The binder covers a patch of the Peptidase M15A C-terminal domain-containing protein where strands bearing nonpolar side chains are bordered by helices and loops with charged and polar ones. It meets this surface with its first helix, the loop after it, and a later stretch running into its third helix.

Target sequence: MLITPHFTLDEMTVSQLAAREGFDNAPPLEARANLQLLCGALEQVRALFDAPIIISSGYRSERVNRLIGGASDSQHVQGLAADFTVIEVSPRETVRRISKSAVPFDQLILEFDRWVHLSVTRGTPRRQVLTMRKGSGYLAGLQ

Starting binder, a 70-residue minibinder: NRREEIERLAKKLVRILNSNPEVDDETLEEVAEIMKALKKMGVNAEKELPFPLYDVASEEQIEKLIRLVQ

Predicted complex (target, then binder):
Amino acid sequence: MLITPHFTLDEMTVSQLAAREGFDNAPPLEARANLQLLCGALEQVRALFDAPIIISSGYRSERVNRLIGGASDSQHVQGLAADFTVIEVSPRETVRRISKSAVPFDQLILEFDRWVHLSVTRGTPRRQVLTMRKGSGYLAGLQ
Amino acid sequence: NRREEIERLAKKLVRILNSNPEVDDETLEEVAEIMKALKKMGVNAEKELPFPLYDVASEEQIEKLIRLVQ
């Protein structure tokens, strides 16, 4: 089922951990509505790069989020965040270009130099850019 | 076209890894074939895709996968 032209509900909700533990990772109605807003931003990312976006993690139920050690206030739990890469564009370059664009985001994070975390909000976006590294945690800006 | 096939294969690969509770040998061979096809189109899945393969497969399976894809 498509949320937006290039993003399906399945790819935004699939969880290996949920499958392993024998429960589903189905979003409640509010989170599902938030996925519409998130995928709208992801469509703008796709247009910015003119390239496919590959999602590894979208919506996380509270249970999935706890099991992976995610923050209790994670925007993934609300259906407002996704982890992804852009085909043939490095995660670092992806963050750099999104940060200078009109793409709406609340948080934009280069995680472990391996993927991009983008979140959106219904409120006033922070447009906060961070870098996450093992050991040092979150660092301000694109480091 | 090339971009559409890359997208189809990359999304299939990520879905396989995220949908299976464990990566058995049959699944590993399917993953290897997809990664080889992507490599022929210039996409190194290990470097470009946002999946923590090490979270779903043992070191032995990862080493086997690397050899199969070369």
């Amino acid at each position: 089922m498509l949320i937006t032209p290039h993003f399906t509900l399945d790819e935004m909700t699939v969880s290996q951990l949920a499958a392993r533990e024998g429960f589903d990772n189905a979003p409640p109605l509010e989170a599902r509505a938030n996925l519409q807003l998130l995928c709208g931003a992801l469509e703008q990312v796709r247009a910015l790069f003119d390239a496919p976006i590959i999602i590894s993690s979208g919506y996380r139920s509270e249970r999935v989020n706890r099991l992976i050690g995610g923050a209790s206030d994670s925007q993934h739990v609300q259906g407002l965040a996704a982890d992804f890469t852009v085909i043939e564009v490095s995660p670092r370059e992806t963050v750099r270009r999104i940060s200078k664009s009109a793409v709406p985001f609340d948080q934009l994070i280069l995680e472990f130099d391996r993927w991009v975390h983008l979140s959106v909000t219904r409120g006033t976006p922070r447009r906060q850019v961070l870098t996450m590294r093992k050991g040092s945690g979150y660092l301000a800006g694109l480091q | 076209n090339r971009r559409e096939e890359i997208e189809r294969l990359a999304k299939k690969l990520v879905r396989i890894l995220n949908s299976n509770p464990e990566v058995d040998d049959e699944t590993l061979e399917e993953v290897a074939e997809i990664m080889k096809a992507l490599k022929k189109m210039g996409v190194n899945a290990e470097k470009e895709l946002p999946f923590p393969l090490y979270d779903v497969a043992s070191e032995e399976q990862i080493e086997k996968l690397i050899r199969l894809v070369q």

Every structure here is predicted, and every binding outcome is computed from those structures rather than measured. Each round makes swaps in the template, the best binder so far, and is judged against it.

## Round 1: Arg2 and Pro50

Valine in place of Arg2, together with valine in place of Pro50, is predicted to diminish binding. Arg2's salt bridge to target Glu88 disappears. Pro50 rests against target Ile54, Ser56, Phe84 and Thr85, whereas valine reaches only Ser56 and Trp115 and loses the backbone hydrogen bond to Ser56. Either swap could be responsible.

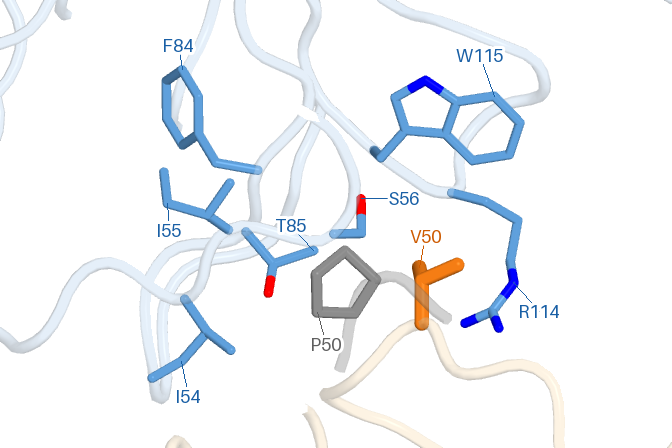
Valine in place of Pro50 near target Ile54, Ser56 and Trp115, with the old side chain gray, the new one orange and target residues blue. In every panel, a dashed line is a polar contact in that particular model; the text goes by what most predictions agree on, which may be fewer bonds.

## Round 2: Lys11

With glycine in place of Lys11, predicted binding diminishes sharply. Lysine forms a salt bridge with target Glu11, hydrogen-bonds to the His6 backbone and lies along Ile54. Glycine has no side chain for these jobs and may also loosen the first helix. The variant cannot be placed reliably on the target.

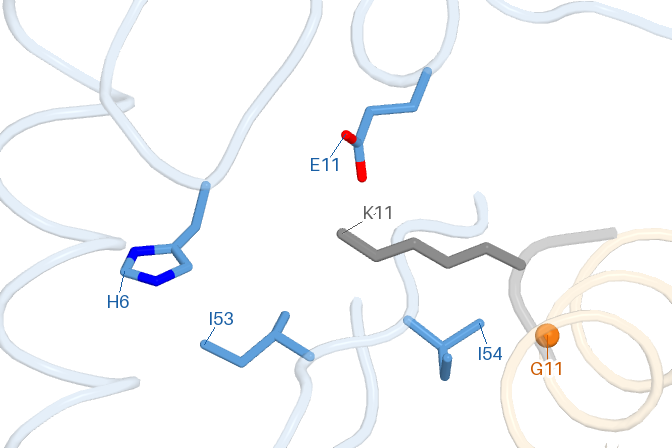
Glycine in place of binder Lys11, with target His6, Glu11 and Ile54.

## Round 3: Leu17 and Glu46

Phenylalanine in place of Leu17 and proline in place of Glu46 are together predicted to diminish binding. Position 17 only grazes target Gln16 either way. Position 46 loses its backbone hydrogen bond to target Arg114, and binder Glu48 loses its bonds to target Thr85 and Glu88. Proline may distort this loop, though it is not tested alone.

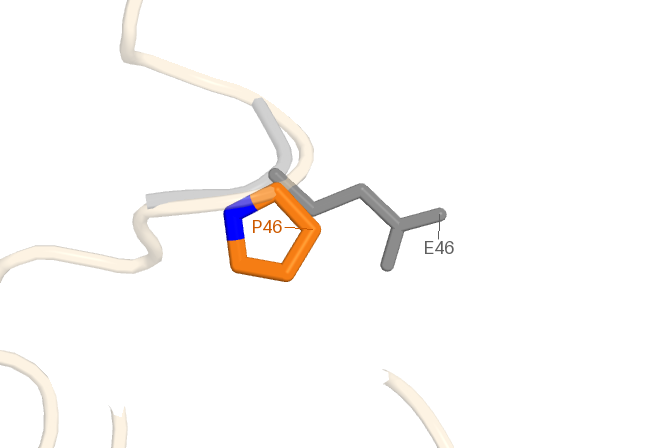
Proline in place of binder Glu46, with no target residue near enough to draw.

## Round 4: Pro21

Putting threonine in place of Pro21 diminishes predicted binding. The loop proline touches target Ala19 and Arg20 and hydrogen-bonds through its backbone to Gln16. Threonine keeps only the Arg20 contact, perhaps because its branched side chain sits differently against this target helix.

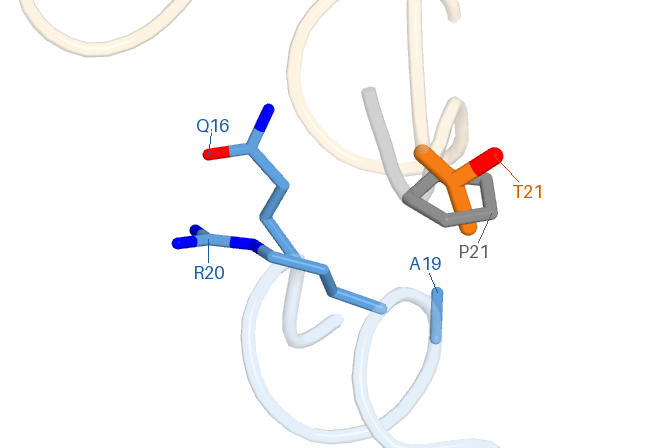
Threonine in place of Pro21, with target Gln16, Ala19 and Arg20.

## Round 5: Asn18 and Pro21

Serine in place of Asn18, with alanine in place of Pro21, leaves predicted binding about the same, so the template stays. Serine retains contact with target Val14 and Gln16 but drops the hydrogen bond to Ser56. Alanine just brushes target Ala19 and Arg20, and binder positions 20 and 21 lose their bonds to Gln16. Those bonds appear dispensable here, so losing one may not explain the threonine result.

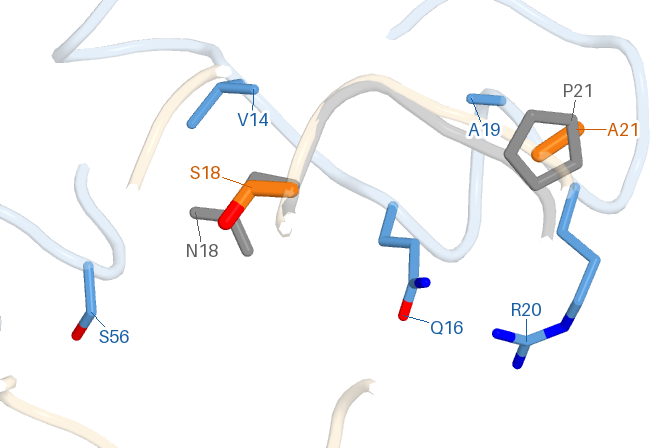
Serine in place of Asn18 and alanine in place of Pro21, with target Val14, Gln16, Ala19, Arg20 and Ser56.

## Round 6: Ser19

Lysine in place of Ser19 makes no appreciable difference to predicted binding and is not kept. The longer side chain, at the first helix's end, forms a salt bridge with target Asp10 and leans on target Val14. Binder Leu17 gains a hydrogen bond to target Gln16, but binder Asn18 and Asn20 lose theirs to Ser56 and Gln16, respectively. Gains and losses may cancel.

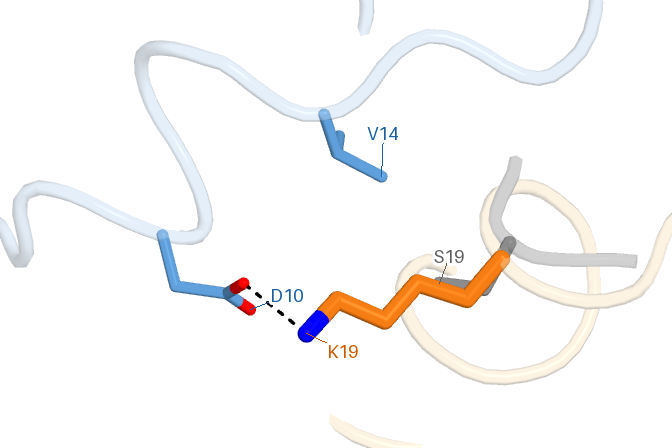
Lysine in place of Ser19, with target Asp10 and Val14.

## Round 7: Val14

Leucine in place of binder Val14 is predicted to diminish binding greatly. Both side chains contact target Ile54, but binder Asn18 loses its hydrogen bonds to target Gln16 and Ser56, and Asn20 its bond to Gln16. The extra bulk plausibly props the helix away from the surface.

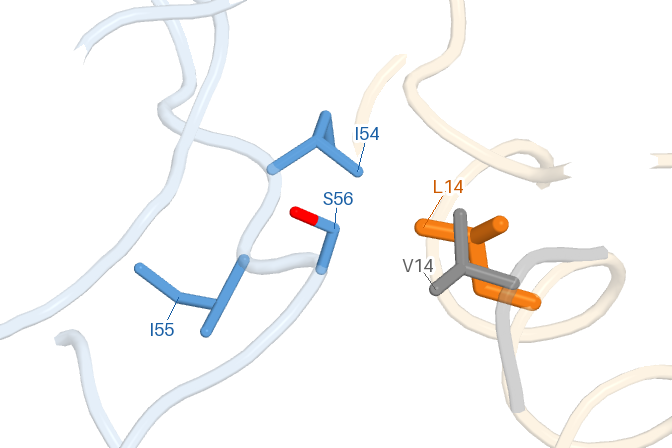
Leucine in place of binder Val14, with target Ile54, Ile55 and Ser56.

## Round 8: Ala10

Predicted binding diminishes steeply with glutamate in place of Ala10. Alanine's methyl group sits against target Ile54, while the glutamate variant finds no dependable position on the target. A larger, charged group is probably hard to bury on this nonpolar strand.

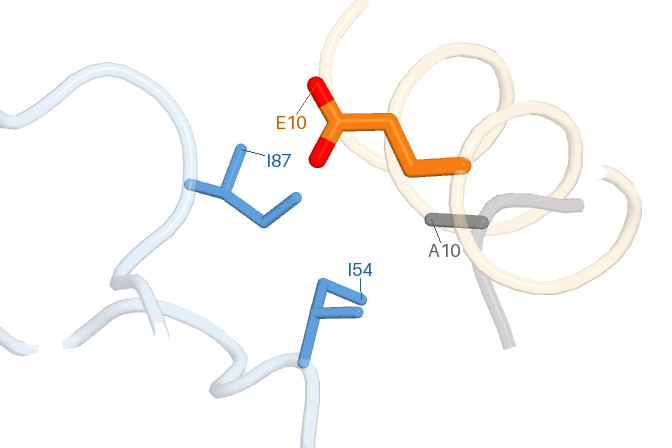
Glutamate in place of Ala10, with target Ile54 and Ile87.

## Round 9: Arg3 and Phe51

Methionine in place of Arg3, combined with serine in place of Phe51, is predicted to boost binding, and both enter the template. Arginine contacts target Asp50, Ala51 and Pro52 and forms a salt bridge with Glu88. Methionine instead lies against Ile87 and Glu88, where a flexible nonpolar chain may fit better. Phe51 only skims target Arg114, and serine makes no lasting contact. The gain comes despite lost hydrogen bonds from binder Asn18 to target Ser56 and binder Glu48 to target Glu88, and neither swap can be credited alone.

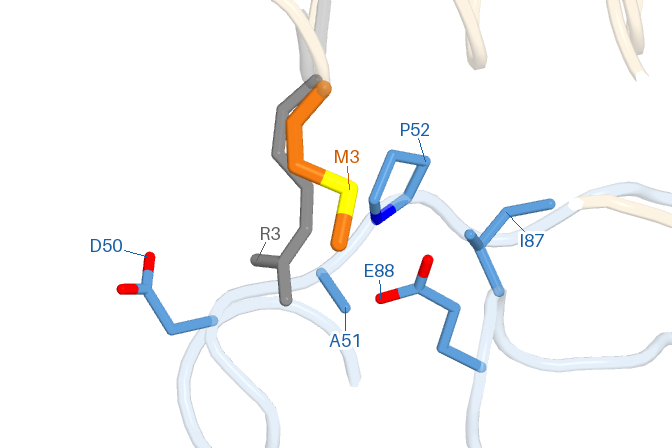
Methionine in place of Arg3, with target Asp50, Pro52, Ile87 and Glu88.

## Round 10: Val43

Arginine in place of Val43 is predicted to diminish binding severely. The loop valine hardly reaches target Glu88, whereas arginine presses against Ile87 and Glu88 without forming a salt bridge. Binder Glu48 loses its bond to target Thr85, and binder Pro50 leaves target Ser56, suggesting that the long side chain displaces this stretch.

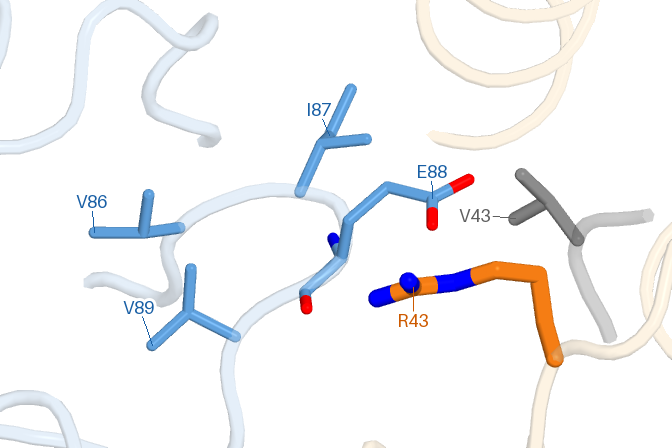
Arginine in place of Val43, with target Ile87 and Glu88.

## Round 11: Glu7

With tyrosine in place of Glu7, the prediction is greatly diminished binding. From the first helix, glutamate forms a salt bridge with target Arg46 and rests on target Pro52. Tyrosine removes the negative charge, probably an important anchor, and no convincing complex emerges.

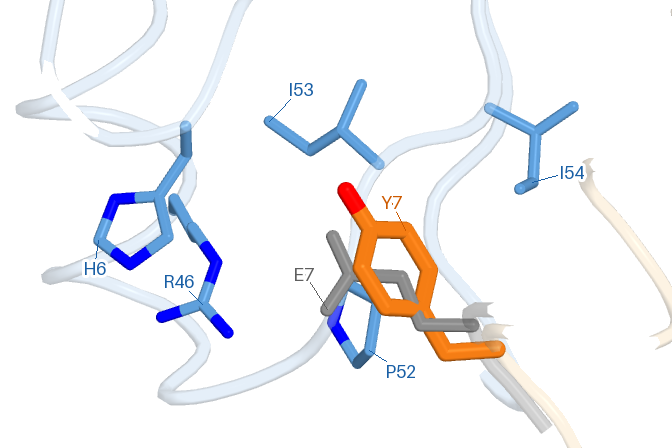
Tyrosine in place of Glu7, with target Arg46, Pro52 and Ile54.

## Round 12: Glu48

Threonine in place of Glu48 diminishes predicted binding. The backbone hydrogen bond to target Thr85 goes, leaving only faint contact with Thr85 and Ile87. Since that bond uses the binder's main chain, the branched threonine may act by changing the loop's shape.

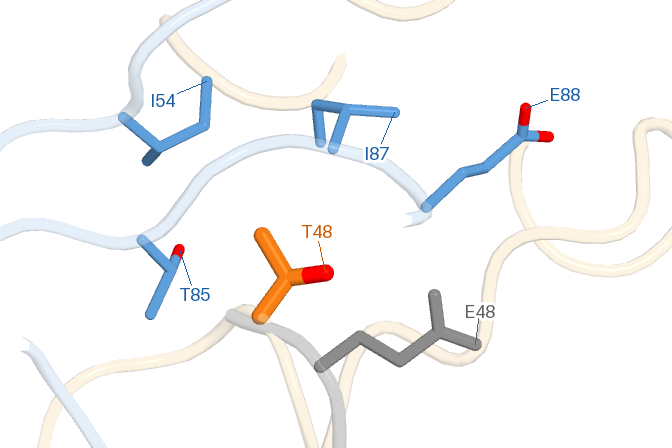
Threonine in place of Glu48, with target Thr85, Ile87 and Glu88.

## Round 13: Asn18

Lysine in place of Asn18 is predicted to boost binding and joins the template. It keeps asparagine's contact with target Val14 and backbone pairing with Gln16, and adds hydrogen bonds to the backbones of target Val14 and Ser56. Its long reach and terminal amine seem suited to these carbonyl oxygens. Elsewhere, binder Glu48 regains its bond to target Glu88 and binder Pro52 meets target Ser56, while binder Val14 slips off target Ile54.

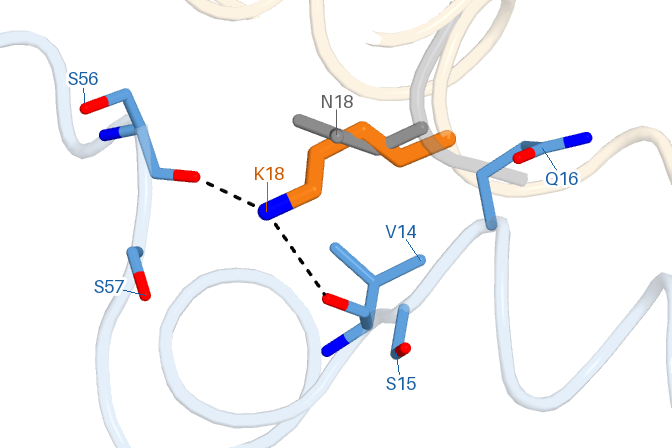
Lysine in place of Asn18, with target Val14, Gln16 and Ser56.

## Round 14: Glu7

Lysine in place of Glu7 is expected to diminish binding drastically. A positive charge replaces the salt-bridge partner of target Arg46, and the binder's placement becomes uncertain. Together with the tyrosine result, this suggests that position 7 needs its acid.

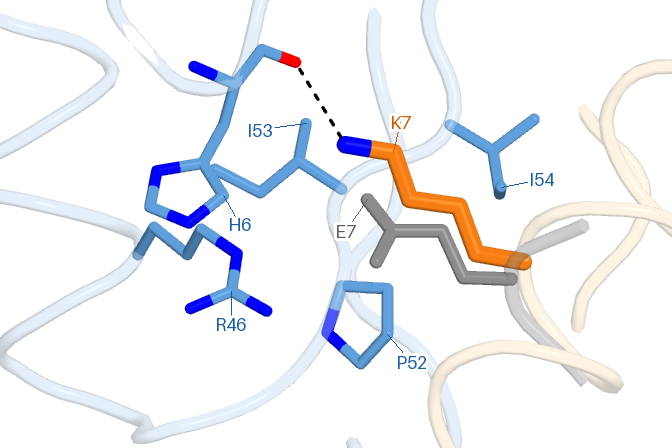
Lysine in place of Glu7, with target Arg46, Pro52 and Ile54.

## Round 15: Lys11 and Leu49

Leucine in place of Lys11, alongside lysine in place of Leu49, strongly diminishes predicted binding. No trustworthy pose results. Leucine cannot reproduce Lys11's bonds to target His6 and Glu11, and position 49 now brings a charge to where a nonpolar side chain covered target Ile54. The first loss echoes the glycine result, but either swap could do the damage.

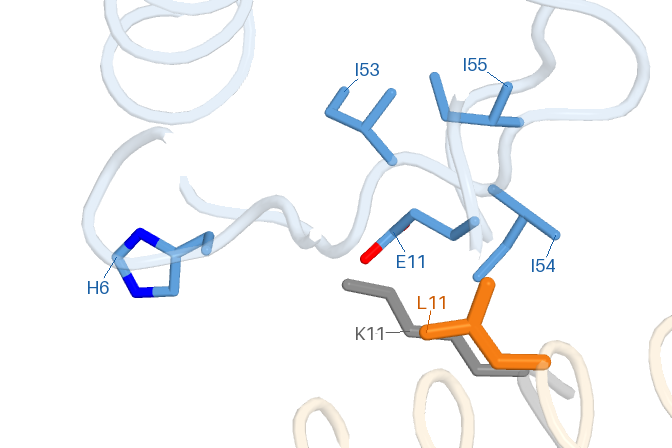
Leucine in place of binder Lys11, with the variant laid onto the earlier design's pose beside target His6, Glu11 and Ile54.

## Round 16: Asn1 and Leu53

Serine in place of Asn1 and valine in place of Leu53 together diminish predicted binding. Neither position holds a persistent target contact before or after, although binder Pro52, next to the valine in the third helix, leaves target Ser56. The contacts offer little further explanation.

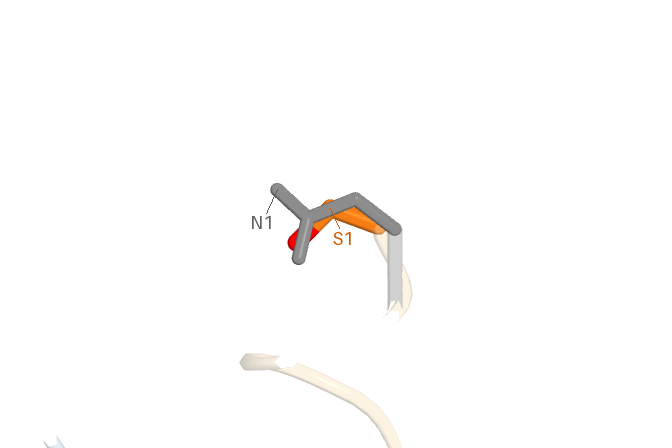
Serine in place of Asn1, with no target residue near enough to draw.

## What the target wants

The best design comes from round 13 and carries methionine in place of Arg3, lysine in place of Asn18 and serine in place of Phe51. It is predicted to bind far better than the start, with a confidently modelled interface in which binder Met3 lies on target Pro52 and Ile87, and binder Ser51 touches target Trp115.

Final binder: NRMEEIERLAKKLVRILKSNPEVDDETLEEVAEIMKALKKMGVNAEKELPSPLYDVASEEQIEKLIRLVQ

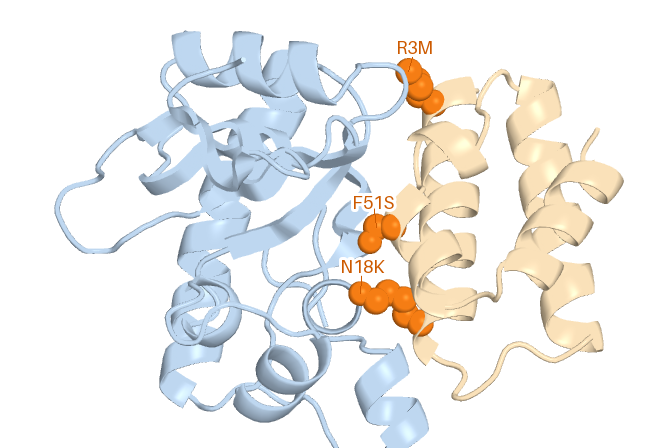
The final complex, with the target pale blue, the binder pale orange and side chains that differ from the start as orange spheres.

The predictions favor a close nonpolar fit flanked by matched charges. Binder Ala10 and Leu49 cover target Ile54, while binder Met3, Ile6 and Val43 gather around target Ile87. Beside them, binder position 7 wants an acid for target Arg46, and position 11 a lysine for target Glu11 and the His6 backbone. Binder Arg2 pairs with target Glu88, though its value is not isolated. At position 18, lysine is favored for reaching the backbones of target Val14 and Ser56, and Glu48 is best kept for its hold on target Thr85.

The predictions disfavor removing the charges at binder positions 7 and 11, putting large charged side chains at 10 or 43, adding bulk at 14, and using threonine at 21 or 48. Extra contacts appear to help only when the rest of the binder stays seated.